Mutating an antibody Fv against a Burkholderiales ribosomal subunit interface protein

The target, a ribosomal subunit interface protein or one domain of it: MKLPLEISIQGMPRSDALEEAVARHAAKLERYCADIIRCRVSVILDDKHKRQGKPFDVHIDVTIPGHELVSNRESDEDVYVALRDAFKNAERMLDDAVSKRRDRTRQSA

The starting Fv: VH: QITLKESGPTLVKPTQTLTLTCTVSGFSLTRYAVNWIRQPPGKALEWLGVINHSGNKFYNAAFMSRLTITKDNSKNQVVLTMNNMDPVDTATYYCARLGFRPSSEDSYYWGQGTLVTVSS VL: DIQMTQSPSSLSASVGDRVTITCKASQDIESDLAWYQQKPGKAPKLLIYDANKRQTGVPDRFSGSGYGTDFTFTISSLQPEDIATYFCQQYDALPFTFGQGTKLEIK

Predicted complex (target, then binder):
Amino acid sequence: MKLPLEISIQGMPRSDALEEAVARHAAKLERYCADIIRCRVSVILDDKHKRQGKPFDVHIDVTIPGHELVSNRESDEDVYVALRDAFKNAERMLDDAVSKRRDRTRQSA
Amino acid sequence: QITLKESGPTLVKPTQTLTLTCTVSGFSLTRYAVNWIRQPPGKALEWLGVINHSGNKFYNAAFMSRLTITKDNSKNQVVLTMNNMDPVDTATYYCARLGFRPSSEDSYYWGQGTLVTVSS
Amino acid sequence: DIQMTQSPSSLSASVGDRVTITCKASQDIESDLAWYQQKPGKAPKLLIYDANKRQTGVPDRFSGSGYGTDFTFTISSLQPEDIATYFCQQYDALPFTFGQGTKLEIK
Repeated sequence: MKLPLEISIQGMPRSDALEEAVARHAAKLERYCADIIRCRVSVILDDKHKRQGKPFDVHIDVTIPGHELVSNRESDEDVYVALRDAFKNAERMLDDAVSKRRDRTRQSA
Repeated sequence: QITLKESGPTLVKPTQTLTLTCTVSGFSLTRYAVNWIRQPPGKALEWLGVINHSGNKFYNAAFMSRLTITKDNSKNQVVLTMNNMDPVDTATYYCARLGFRPSSEDSYYWGQGTLVTVSS
Repeated sequence: DIQMTQSPSSLSASVGDRVTITCKASQDIESDLAWYQQKPGKAPKLLIYDANKRQTGVPDRFSGSGYGTDFTFTISSLQPEDIATYFCQQYDALPFTFGQGTKLEIK
């Protein structure tokens, strides 16, 4: 990535284990796109809307040339499951965006 | 009816360069990555590298110094070039459509493989 | 690189038997593990992905379980057509790495 990975943690203490997990998942995004400009990850513990037992929200924001990708929020009772699911969505969205960018370029030529 | 087929020489001499061509059918190289994997006789499979839909390449560090993967989207061809072959490189070579993450919609597809023997 | 250690290396069983094969990763790979069947002279065929999900068209006698480092592949009732080598693959990190395989034979 061109810029350092940005991690925002709200409503809970930071931990080395959580930040390492975020970094490990974020590194996988580079498989789909060599030109990632920025990746921002927000991990939020919000018990107000988590009566369903899913207090952890993870939101991912990926910026590539000419595009910005945003993963939908993923929630779970386990922060690491929410993180995994959010990154699975981000991988799919990034793969789709890069494919559509190439398809649009071919059609324009 | 997705297929991949490896073609090229089956016998090379030590120090020679191996060139293998993977011809694909039933899918576009502009949408899917193609991997090269080999299997030495009686040993585990070894992942060599991948070229993704955008043409970006990722190589196994163990082979990186002598390995090149290229493709021609219009010809449906992916080419493996491996320099300085040695008898330990004797293996069956596969090209495969392996996404970085399999799913029910994006299965894994392998070619039949081609045995390459490296000997004097 | 992530090492995949598979056990046993060979196995002989009767039709109808339950067969269990294990795979251990040298580091936490969560659930990023696949199981393959490879028959002699043929390309590998994906059976299980995400540690426990069957690929489309795979009979339900094949199953997988595990998380983290320890994974199990099971054939609930062995059939004659199940003669093959079975191996695991991790896709958590590049390079993708594979178990050395378990050769399954029918008595």

The site is largely helical and rich in charge, including target R24, K28, R31, K88 and E91. HC and LC mark the antibody's heavy and light chains, each numbered sequentially rather than by an antibody scheme. All structures and binding changes here come from computation, not measurement. Each step mutates the template, meaning the best design so far.

Step 1 is LC S31K in CDR-L1, where the serine only grazes target R84. The predicted effect is strongly negative. No reliable pose emerges, but a lysine near target R84 and K88 would plausibly be repelled.

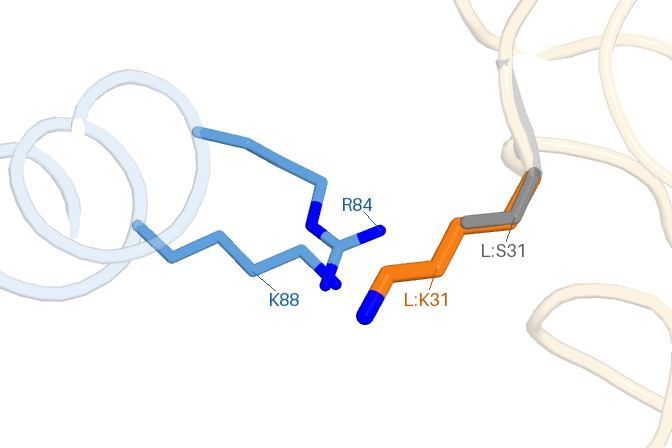
LC S31K laid onto the template's pose near target R84 and K88, with the old side chain gray, the new one orange and the target's residues blue. Here and below, any dashes link polar atoms that lie close in one sampled model; the text goes by what most predictions agree on, which may be fewer bonds.

Step 2, LC D50N, changes a CDR-L2 aspartate that forms a salt bridge with target K88. Predicted binding is greatly reduced, and the variant cannot be placed with confidence. Asparagine has nearly the same shape, so the missing charge is the likely cause.

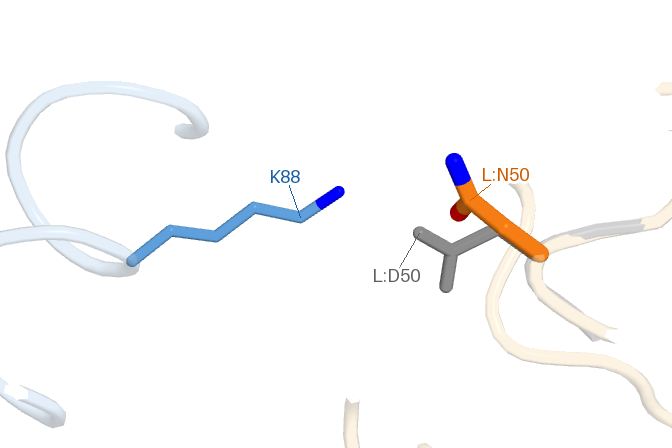
LC D50N laid onto the template's pose beside target K88.

Step 3 is HC F58D in CDR-H2, whose ring rests against target R31. This is expected to hurt badly, and the new contacts are uncertain. Aspartate could in principle pair with arginine, but a broad, flat surface may matter more here.

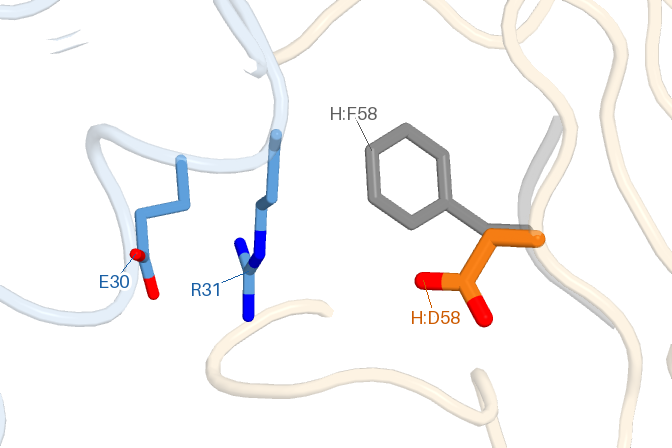
HC F58D on the template's pose, with target E30 and R31.

Step 4 is HC R101Y in CDR-H3. The arginine forms a salt bridge with target E91 and lies against target K88, close to the like charges of that lysine and target K28. Predicted binding is sharply reduced. With no trustworthy pose, the inference is that the bridge is worth more than relief from repulsion.

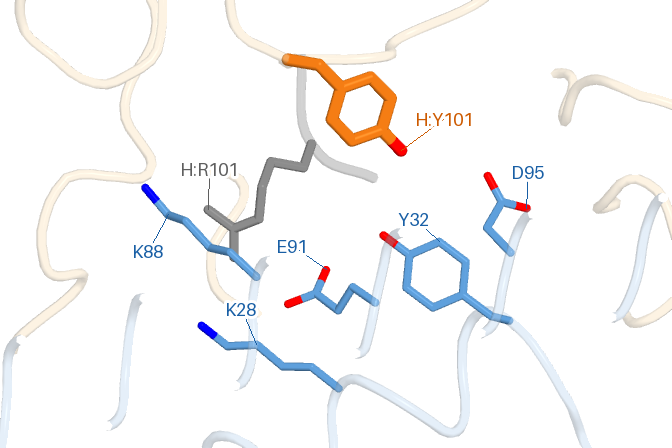
HC R101Y on the template's pose, with target K28, Y32, K88, E91 and D95.

Step 5, HC F100Y, adds a hydroxyl to the CDR-H3 ring nestled against target R31 and Y32. The predicted effect is very negative, with no dependable structure. Perhaps the hydroxyl finds neither room nor a hydrogen-bond partner.

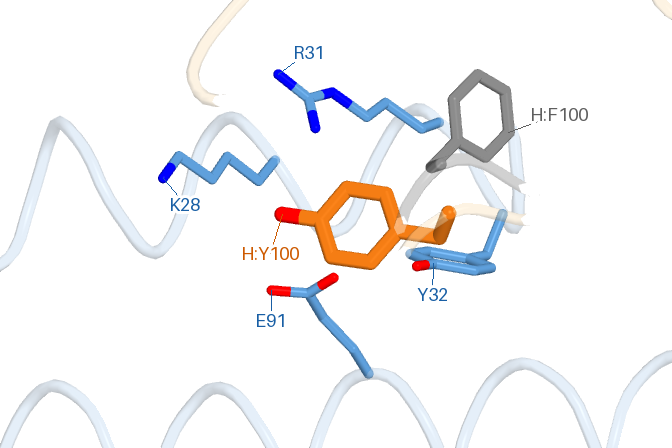
HC F100Y on the template's pose, with target K28, R31, Y32 and E91.

Step 6, HC F58R, returns to the phenylalanine lying against target R31. Predicted binding is much reduced and the placement is doubtful. The ring is lost, as with aspartate, and setting one arginine beside another probably adds repulsion.

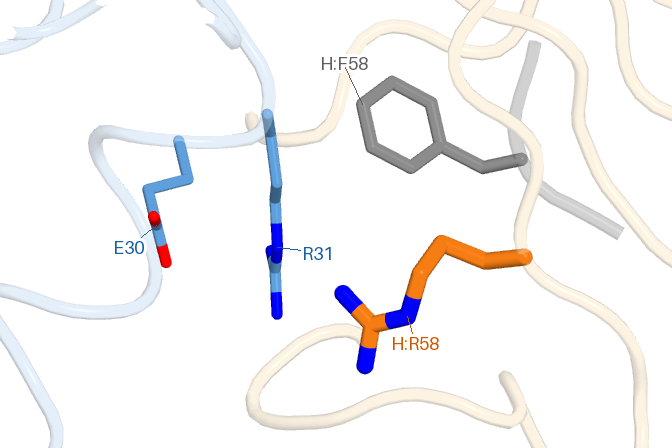
HC F58R with target E30 and R31.

Step 7 is LC Y91W in CDR-L3, where the tyrosine just brushes target R31. The mutation is expected to hurt a great deal and gives no convincing pose. So slight a contact does not explain the loss, though the tyrosine may support the neighboring loops.

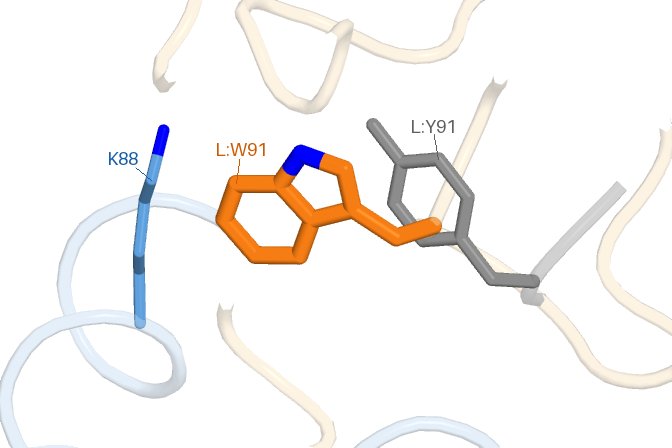
LC Y91W with target K88.

Step 8, LC D32Y, replaces the CDR-L1 aspartate paired with target K28. The predicted effect is heavily negative. Where the tyrosine would sit is unclear, but a bulky neutral ring cannot reproduce a salt bridge, which probably accounts for the drop.

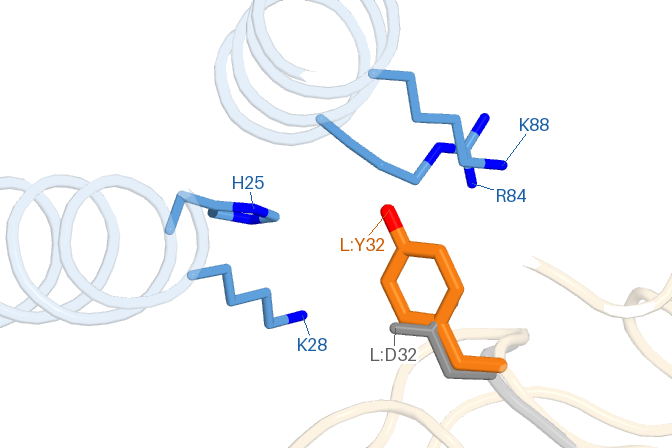
LC D32Y on the template's pose, with target H25, K28, R84 and K88.

Step 9 is HC F58Y, which puts a hydroxyl on the ring contacting target R31. Predicted binding is greatly reduced, with no settled pose. Since aspartate, arginine and tyrosine all fare poorly, this position seems to prefer a wholly nonpolar ring.

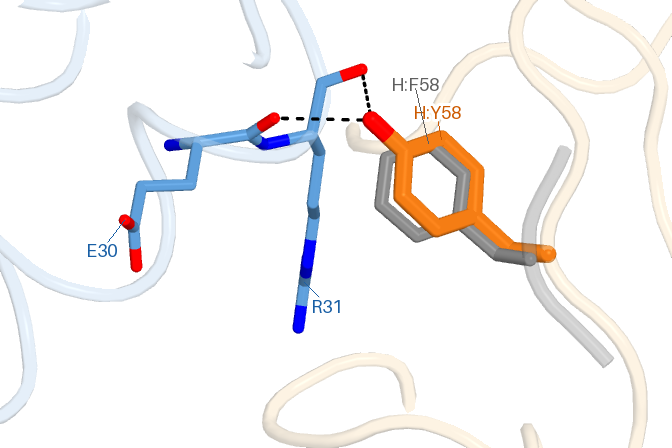
HC F58Y with target E30 and R31.

Step 10 is HC N56R in CDR-H2, where the asparagine only grazes target A34. Predicted binding is improved, and the mutation joins the template. The arginine lies against target A34 and hydrogen-bonds to the backbone of target E30, so its longer reach is a likely reason. Changes elsewhere may also count: HC R31 now leans on target K100 and bonds to its backbone, HC H53 loses a hydrogen bond to target S99, and HC D106 comes near the like charge of target D95.

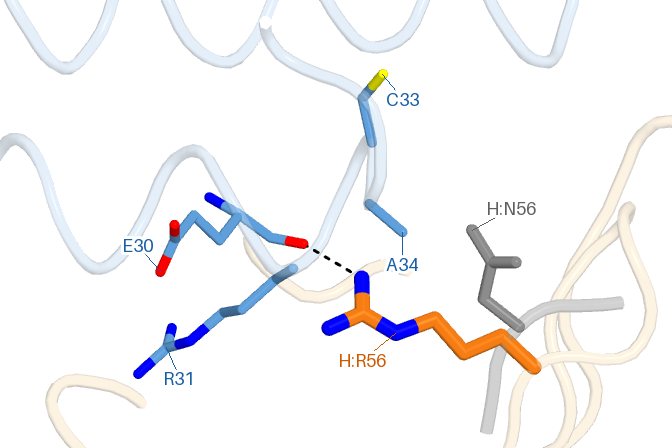
HC N56R with target E30, R31, C33 and A34.

Step 11, LC Y91R, revisits the tyrosine at the edge of target R31. The predicted effect is strongly negative, and there are no reliable contacts to explain it. With tryptophan also disfavored, the tyrosine's particular fit within the antibody may be what matters.

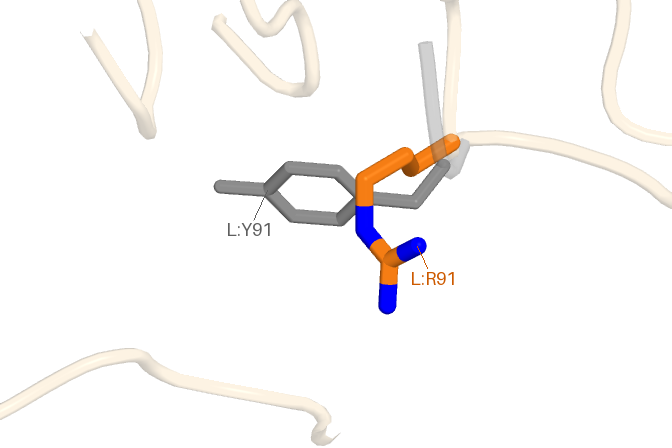
LC Y91R, with no target residue close enough to draw.

Step 12 is HC R31G in CDR-H1, removing the side chain that touches target K100 and hydrogen-bonds to its backbone. This is expected to help, and the template now carries it alongside HC N56R. The glycine's backbone hydrogen-bonds to target R101, and HC Y32 settles against that same residue. Removing a long, positive side chain probably lets the loop approach this basic stretch more comfortably. The gain comes even though LC S31 loses a hydrogen bond to target K88 and LC K53 now sits near that lysine's like charge.

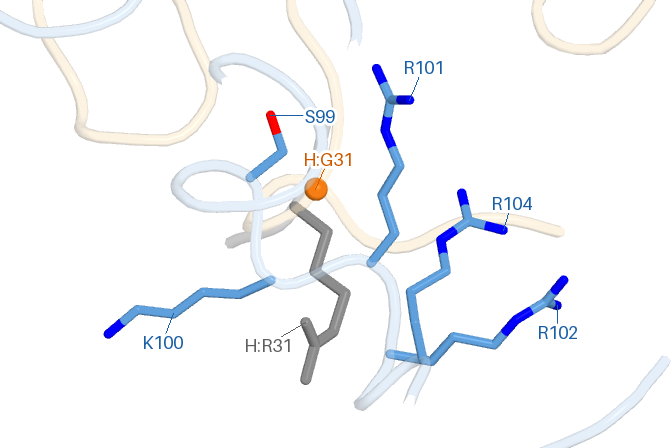
HC R31G with target S99, K100, R101, R102 and R104.

Step 13, HC R101V, replaces the arginine that bridges to target E91 beside target K28 and K88. Predicted binding is severely reduced. The valine touches target K88, E91 and R92, LC D32 and LC D50 gain salt bridges to target R84, and LC K53 no longer sits near target K88. These apparent gains do not compensate. As with tyrosine, the lost charge pairing with target E91 is the likeliest cause.

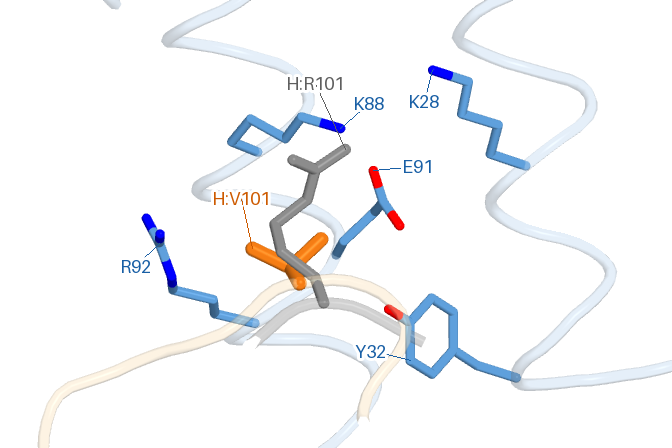
HC R101V with target K28, Y32, K88, E91 and R92.

Step 14 is LC E30A in CDR-L1, where the glutamate makes a salt bridge with target R24 and a hydrogen bond with target H25. It is expected to hurt considerably and leaves the pose unresolved. Alanine can make neither interaction, which presumably explains the result.

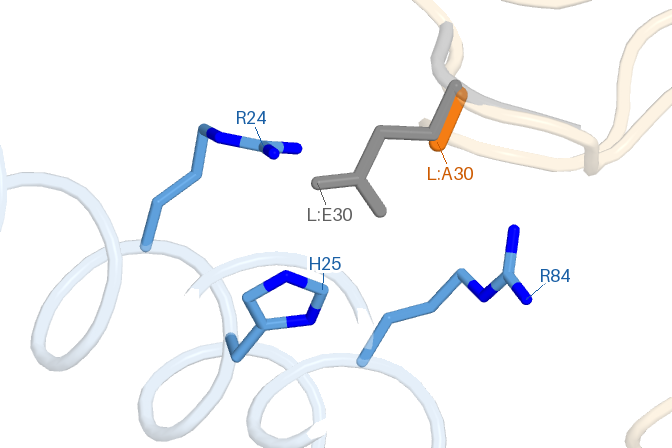
LC E30A on the template's pose, with target R24, H25 and R84.

Step 15 is HC N52Y in CDR-H2. The asparagine hydrogen-bonds to the backbone of target R31 in the starting design but only skims that residue in the template. The predicted effect is very negative. No credible pose shows why, though a large ring may simply not fit.

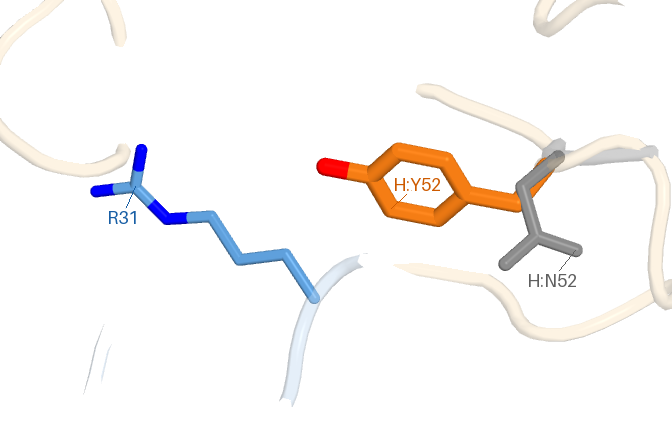
HC N52Y on the template's pose, with target R31.

The best design overall carries HC N56R and HC R31G: VH: QITLKESGPTLVKPTQTLTLTCTVSGFSLTGYAVNWIRQPPGKALEWLGVINHSGRKFYNAAFMSRLTITKDNSKNQVVLTMNNMDPVDTATYYCARLGFRPSSEDSYYWGQGTLVTVSS VL: DIQMTQSPSSLSASVGDRVTITCKASQDIESDLAWYQQKPGKAPKLLIYDANKRQTGVPDRFSGSGYGTDFTFTISSLQPEDIATYFCQQYDALPFTFGQGTKLEIK

Its predicted binding is greatly improved over the start, and its modelled interface is moderately confident.

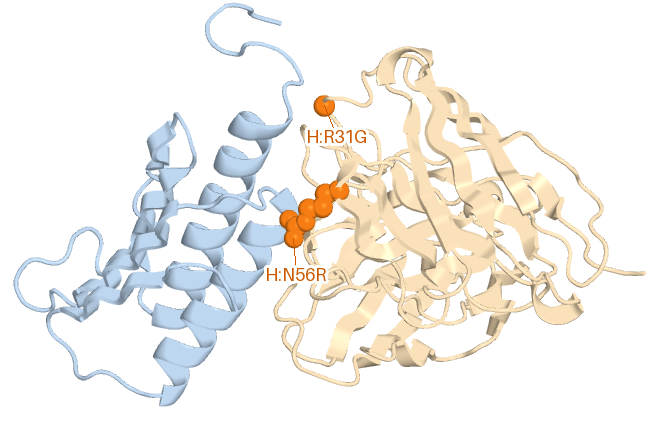
The whole final complex, with the target pale blue, the binder pale orange and the changes from the start, HC R31G and HC N56R, as orange spheres.

Against this target, the predictions favor acidic light-chain side chains facing the basic helical surface: LC E30 for target R24 and H25, LC D32 for target K28, and LC D50 for target K88. LC D92 also pairs with target R24 and K28, although no step tests it. On the heavy chain, they favor phenylalanine at HC 58 and HC 100 around target R31, arginine at HC 101 for target E91, arginine at HC 56 to reach the backbone of target E30, and glycine over arginine at HC 31, beside target R101.

The predictions argue against neutralizing a salt bridge to the helices, putting lysine at LC 31, or adding even a hydroxyl to either phenylalanine. They also disfavor the replacements tried at HC N52 and LC Y91, so a residue that hardly contacts the target is not necessarily free to change.